Substitutions in an antibody Fv against a plant SUMO

The target is small ubiquitin-related modifier (SUMO) from flowering plants (Mesangiospermae).

Target sequence: MSATQEEDKKPGEQGGAHINLKVKGQDGNEVFFRIKRSTQLKKLMNAYCDRQSVDFNSIAFLFDGRRLRAEQTPDELDMEDGDEIDAMLHQTGGGGANGLNLLCI

Starting Fv: VH: EVQLVESGGGLVQPGGSLRLSCAASGFTYNYAWTHWVRQAPGKGLEWVASIFWAIDDTSYADSVKGRFTISADTSKNTAYLQMNSLRAEDTAVYYCAREKGEGGFSGGGFEYWGQGTLVTVSS VL: DIQMTQSPSSLSASVGDRVTITCRASQSIGNYLAWYQQKPGKAPKLLIYSASSLASGVPSRFSGSRSGTDFTLTISSLQPEDFATYYCQQTYSDPYTFGQGTKVEIK

Every complex described here is a computed model, so both contacts and binding outcomes are predictions, not measurements.

The first design makes H:Y31F in CDR-H1 (H: and L: mark the binder's heavy and light chains, each numbered sequentially, and target residues have no prefix). The tyrosine hydrogen-bonds to D50 and rests against R51. With the substitution, the binder ends up with better predicted binding. The phenylalanine gives up the hydrogen bond, keeps R51 and gains V31, F33 and A47. Losing the hydroxyl probably lets the ring settle into this largely nonpolar patch between strand and helix. This design becomes the parent sequence, the baseline for further substitutions.

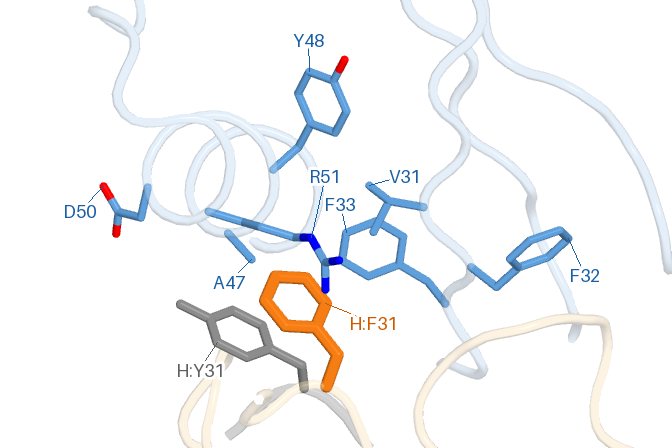
H:Y31F near V31, F33, A47, D50 and R51, with the old side chain gray, the new one orange and target residues blue. Throughout, dashed lines are the polar contacts of just the one model drawn; some don't hold up in repeat predictions, and the text doesn't count them.

The next design is H:E99D/H:F105I/H:G108Y, all in CDR-H3. H:E99 forms a salt bridge with R34, H:G108 grazes that arginine, and H:F105 lies across N20, L21, K22, F32 and G82. The predicted change in binding is a large decrease, so the parent sequence stays. The binder shifts, neither H:D99 nor H:Y108 holds a contact, and H:I105 reaches only F32. A shorter acid and the loss of a broad ring are both plausible causes.

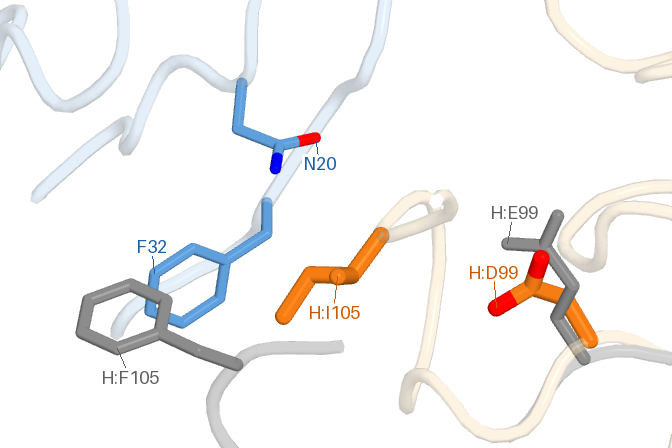
H:F105I and H:E99D with N20 and F32, the parent binder overlaid on the new pose.

L:Q27I/L:Y96F replaces a glutamine that brushes Q14 and a tyrosine that leans on H18 and hydrogen-bonds to it. Once these substitutions are made, the binder is expected to grip far more loosely than the parent sequence, and both are dropped. In the shifted complex, L:I27 has no lasting partner, L:F96 only skims R34, and H:F105 loses K22 and G82. The missing hydroxyl may contribute, but its effect is not isolated.

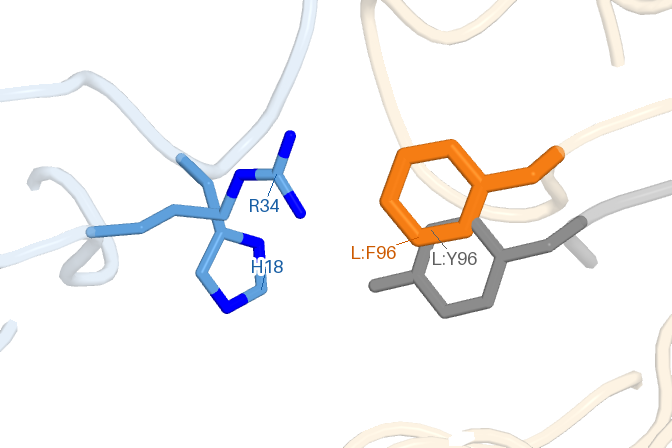
L:Y96F with H18 and R34.

In H:Y29W/H:G101A/H:S106R, the old tyrosine has no regular contact, the glycine grazes F32, and the serine's backbone hydrogen-bonds to N20. Predicted binding deteriorates sharply versus the parent sequence, which is kept. Of the new residues only H:R106 meets the target, lying against R34, and the binder moves, breaking the salt bridge from H:E102 to R51. Bringing two positive charges together may be part of the cost.

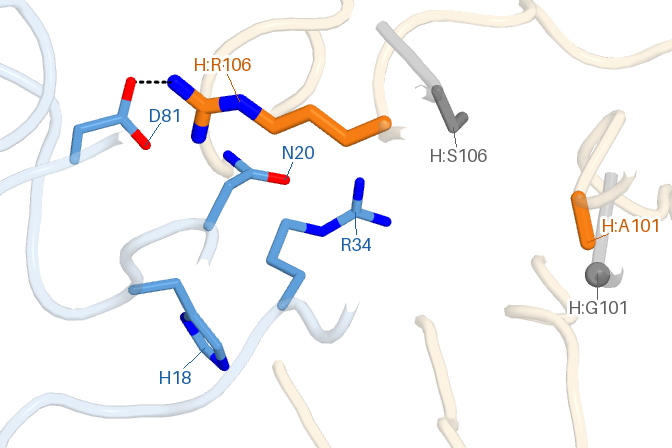
H:S106R and H:G101A with H18, N20, R34 and D81.

H:S59F/L:Y96M changes two hydrogen-bonding residues, the serine paired with K36 and the tyrosine with H18. In comparison to the parent sequence, this binder shows a large loss of predicted affinity and is set aside. It cannot be placed reliably on the target, so its contacts are unknown. A bulky nonpolar ring may be a poor neighbor for the charged end of K36.

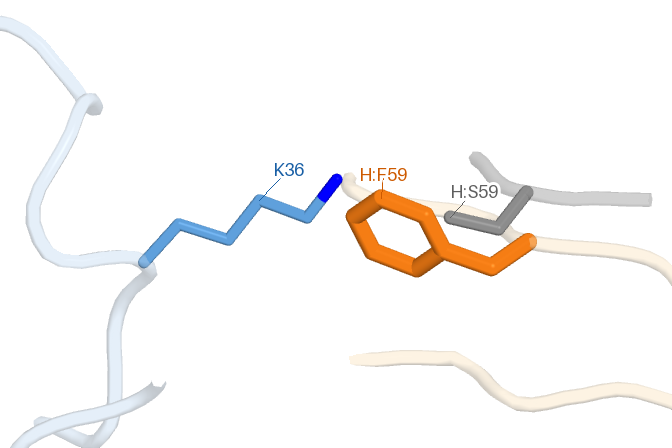
H:S59F with K36.

H:Y29V/H:G104L/L:Y32T comes next. H:Y29 has no firm partner, H:G104 lightly meets F32, and L:Y32 hydrogen-bonds to D81 and the backbone of H18. What this combination does is lower predicted affinity greatly, and it is discarded. The modeled arrangement is too uncertain to explain why, though leucine could crowd or stiffen the glycine-rich CDR-H3.

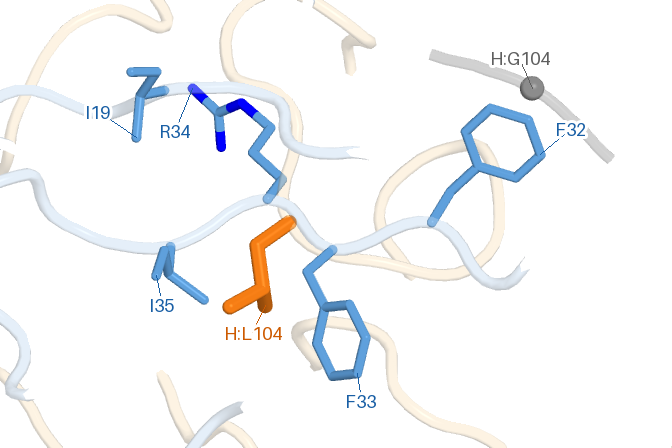
H:G104L overlaid on the parent's pose, with I19, F32, F33, R34 and I35.

H:D56G/L:Y32E removes an aspartate that holds no contact and again replaces the tyrosine bonded to H18 and D81. With this pair, the binder is predicted to end up binding better, making it the new parent sequence. The binder repositions, L:E32 forms a salt bridge with R34, and H:D57 switches its salt bridge from K36 to K43. Another acid beside R34 is a likely benefit, although H:G56, which stays off the target, may help by loosening its loop.

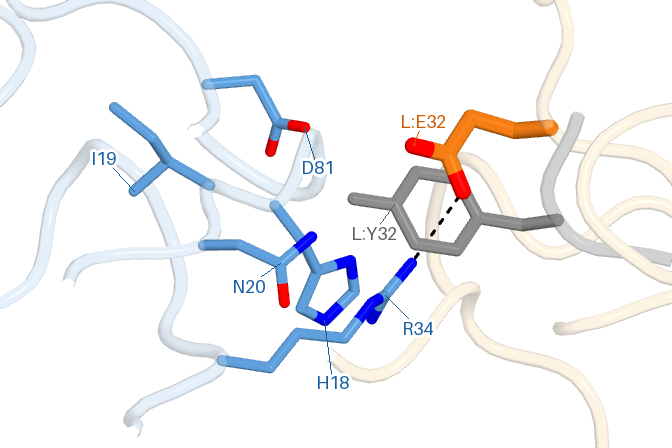
L:Y32E with H18, N20, R34 and D81.

H:I55F alters a CDR-H2 isoleucine that sits against I35 and K43. The computed change in binding is a decrease, and the isoleucine stays. Phenylalanine keeps both neighbors and adds T39 and L44, but H:D57 loses a hydrogen bond to T39. The ring seems to gain its extra surface at the expense of a nearby polar interaction, so touching more residues need not help.

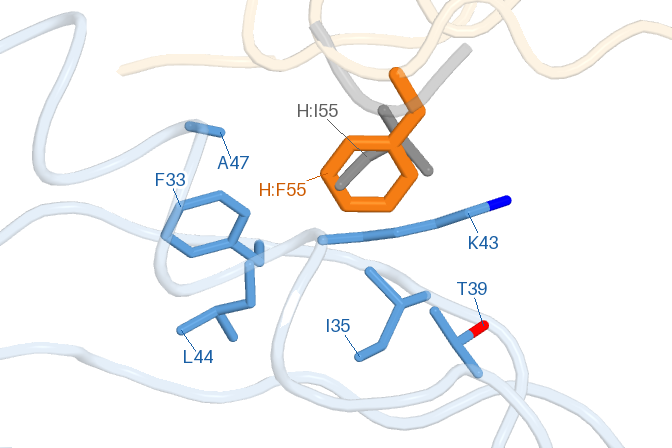
H:I55F with I35, T39, K43 and L44, the parent binder overlaid on the new pose.

H:S106G trims a serine that now touches R34 as well as bonding to N20 through its backbone. Once it is made, the binder is expected to grip about as tightly as the parent sequence, which is retained. Glycine only brushes N20 and R34, while L:Y92 gains contact with P11 and a backbone hydrogen bond with H18. Either the serine contributes little or these gains offset its loss.

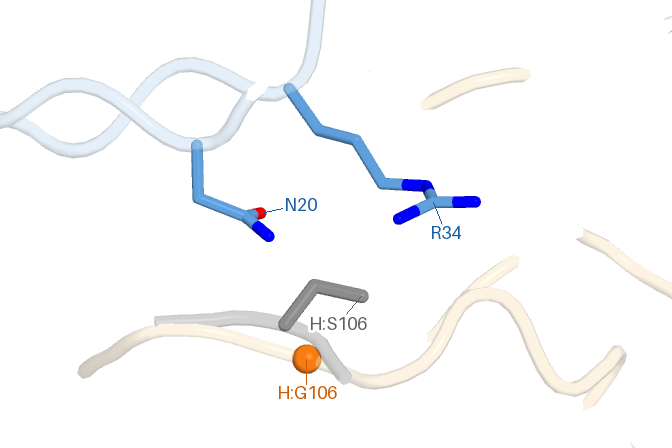
H:S106G with N20 and R34.

H:I55L/L:P95A changes the isoleucine beside I35 and K43, along with a proline that does not engage the target. Predicted binding improves over the parent sequence, and both substitutions are carried forward. Leucine keeps those neighbors and also reaches F33, while L:A95 stays out of contact. A differently branched side chain of the same size may fit better than the larger phenylalanine, but freeing the CDR-L3 backbone from proline could also matter.

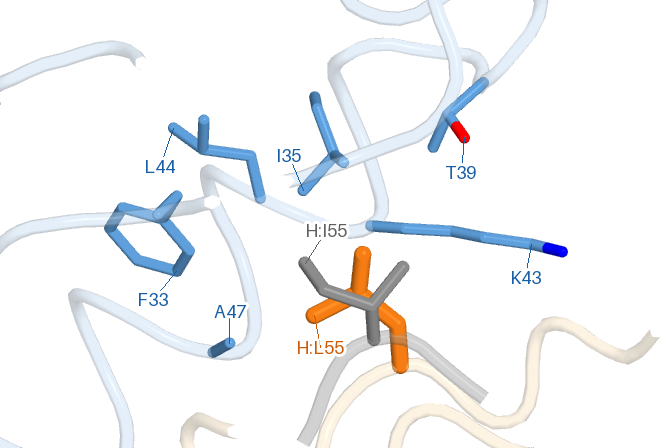
H:I55L with F33, I35 and K43.

In H:W53P/L:G30S/L:D94E, the old tryptophan has no stable contact, the glycine skims E13, and the aspartate forms a salt bridge with K36. Compared with the parent sequence, this binder shows a gain in predicted affinity and takes its place. L:E94 keeps the salt bridge and also lies along K36, L:S30 rests against E13, and L:Y92 gains a hydrogen bond to the Q14 backbone. H:P53 makes no contact, H:L55 loses F33, and H:Y29 loses a contact it had acquired with R51. The closer light-chain fit may outweigh those losses, though no single substitution can be credited.

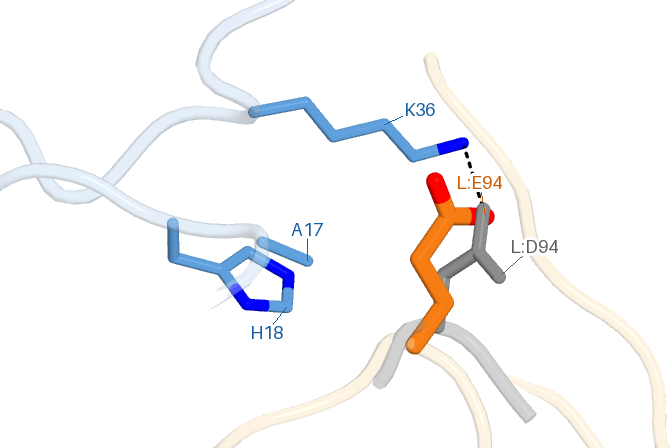
L:D94E with A17, H18 and K36.

H:E99L/H:G108I replaces the glutamate salt-bridged to R34 and the glycine that grazes it. The effect is to lower predicted affinity steeply, so neither substitution is kept. No dependable model of the complex emerges. Both designs that change this pair of positions fare badly, suggesting that R34 needs the glutamate's charge and reach, the room left by the glycine, or both.

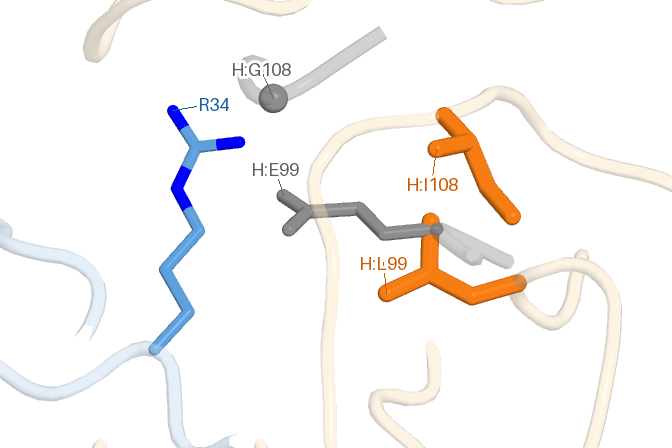
H:E99L and H:G108I with R34.

L:A55Q/L:T91V changes an alanine with no target partner and a threonine whose backbone hydrogen-bonds to R34. The binder ends up with about the same predicted binding, and the parent sequence stands. L:Q55 finds no partner either, and L:V91 keeps the bond, presumably because a backbone interaction survives a swap between similarly shaped side chains.

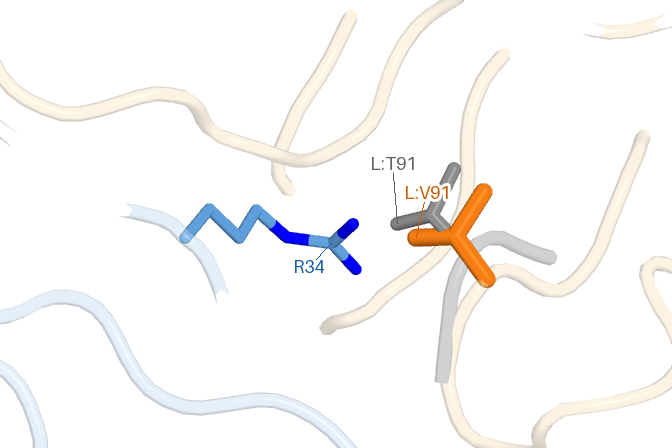
L:T91V with R34.

H:K100H/L:Y96P replaces a noncontacting lysine and the tyrosine that rests on H18 and now hydrogen-bonds to both H18 and R34. The predicted change in binding is essentially none, and the pair is not adopted. Neither new residue engages the target. The contacts do not explain why losing the tyrosine is tolerated here, but the earlier designs that removed it had different companion substitutions and a different parent sequence.

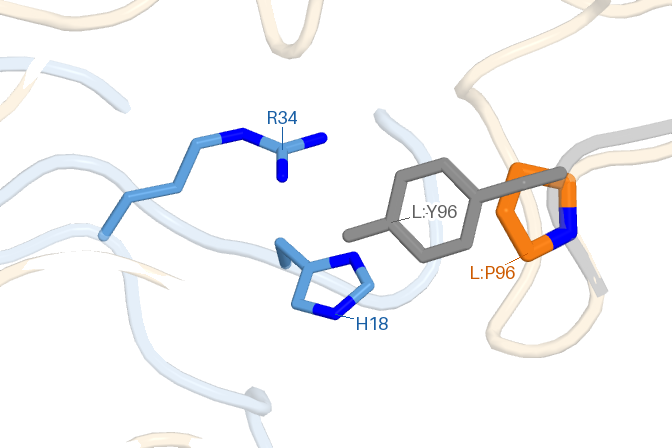
L:Y96P with H18 and R34.

H:K100H/H:G109A alters two CDR-H3 residues with no lasting hold on the target. With these in place, the binder is expected to grip about as tightly as the parent sequence, which remains. The new residues also make no contact. H:F105 loses L21 and H:S106 loses R34, which suggests that those interactions are minor.

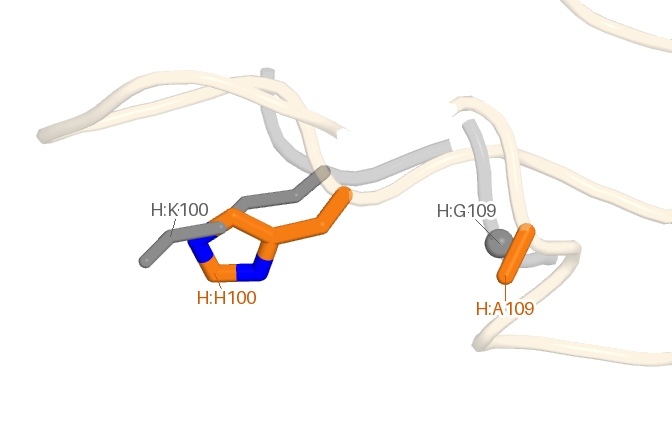
H:K100H and H:G109A, with no target residue near enough to draw.

H:A32H replaces a CDR-H1 alanine that does not itself engage the target. Predicted binding deteriorates greatly versus the parent sequence, and alanine is kept. Histidine makes no contact either, yet the binder shifts. H:W33 loses K36 and its hydrogen bond to the R34 backbone, and H:D57 loses T39, although some new contacts form with R34. A small residue here probably keeps the adjacent tryptophan in position.

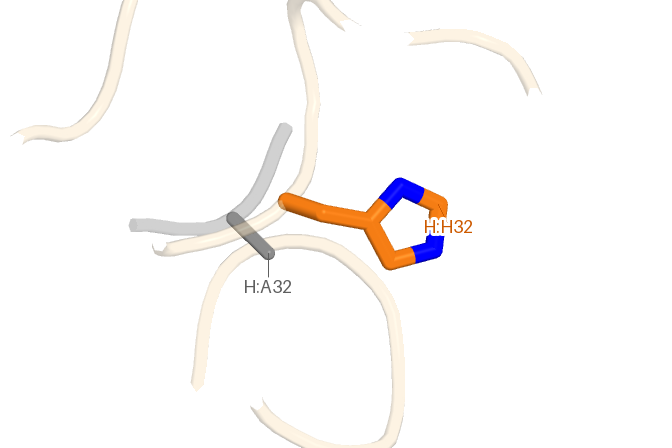
H:A32H, with no target residue near enough to draw.

H:E102Y/H:G107T/L:Y96P changes the glutamate salt-bridged to R51, a glycine that brushes R34, and the tyrosine bonded to H18 and R34. In comparison to the parent sequence, the binder shows no real change in predicted affinity and is not carried forward. H:Y102 and L:P96 hold no contacts, H:T107 still only brushes R34, and L:S30 loses E13 while H:L55 regains F33. The R51 salt bridge appears dispensable in this combination.

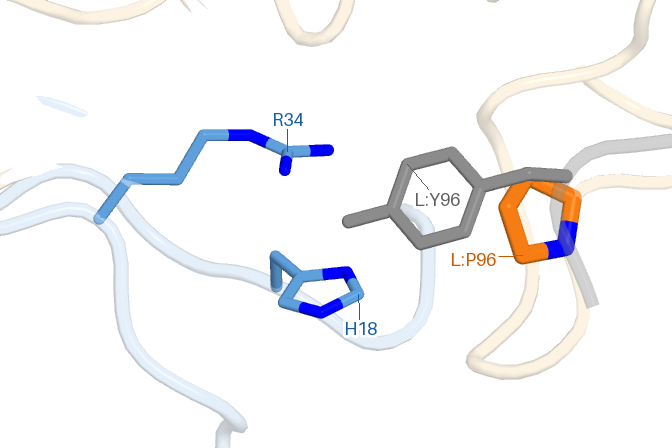
L:Y96P beside H18 and R34.

L:T91V/L:Y96P replaces the threonine whose backbone bonds to R34 and the tyrosine paired with H18 and R34. Together they leave predicted affinity about unchanged, and the parent sequence stays. Valine again preserves the backbone bond, and proline again lacks a partner. Proline may support a loop shape that makes up for the tyrosine's lost contacts.

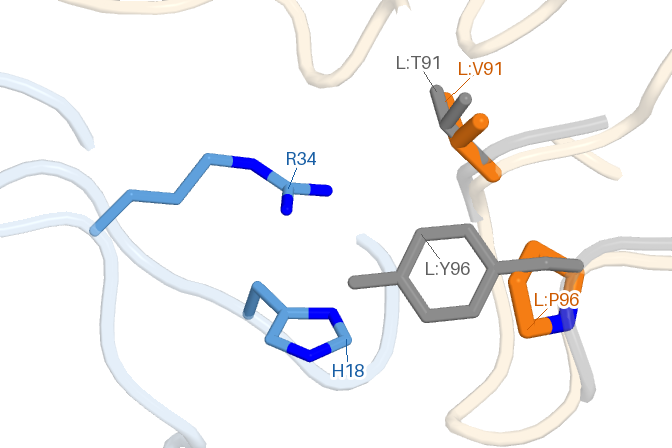
L:T91V and L:Y96P with H18 and R34.

The best design overall carries H:Y31F/H:W53P/H:I55L/H:D56G and L:G30S/L:Y32E/L:D94E/L:P95A. It is predicted to bind far better than the starting Fv, and its interface is modeled with confidence.

Final Fv: VH: EVQLVESGGGLVQPGGSLRLSCAASGFTYNFAWTHWVRQAPGKGLEWVASIFPALGDTSYADSVKGRFTISADTSKNTAYLQMNSLRAEDTAVYYCAREKGEGGFSGGGFEYWGQGTLVTVSS VL: DIQMTQSPSSLSASVGDRVTITCRASQSISNELAWYQQKPGKAPKLLIYSASSLASGVPSRFSGSRSGTDFTLTISSLQPEDFATYYCQQTYSEAYTFGQGTKVEIK

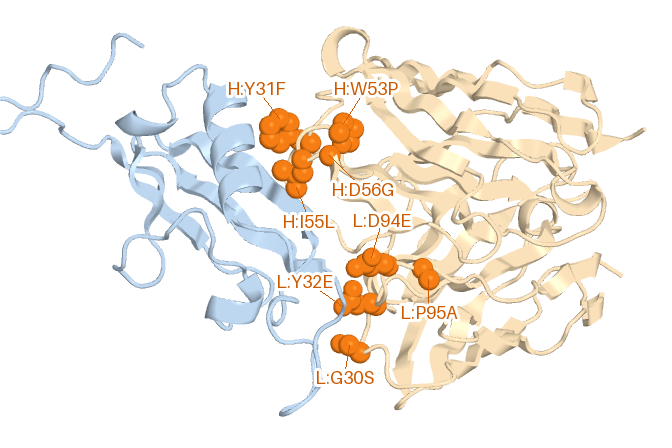
The final complex, with the target pale blue, the binder pale orange and side chains that differ from the start as orange spheres.

Against this target, the predictions favor well-fitted nonpolar side chains on the strands and neighboring helix. H:F31 covers V31, F33, A47 and R51, and is the only substitution shown to help alone. H:F105 spreads its ring over N20 to K22, F32 and G82, while H:W33 lies against H18 and K36 and bonds to the R34 backbone. H:L55 meets I35 and K43, where an aliphatic side chain is preferred to phenylalanine.

They also favor acids facing the target's basic residues: H:E99 at R34, L:E94 at K36 and H:D57 at K43. Small polar residues complete the fit, with H:S59 at K36 and L:S30 at E13. L:E32 arrives as a partner for R34 but bonds to the G16 backbone in the final model, so its role is less certain. H:E102, L:T91 and L:Y96 tolerate the particular replacements tried in the best design, without gain.

The predictions argue against histidine in place of the small H:A32, even though it has no target partner. On the weaker evidence of combined substitutions, they also argue against shortening or neutralizing H:E99, shrinking H:F105, placing an arginine beside R34, and adding bulk at H:S59, H:G104 or H:G108.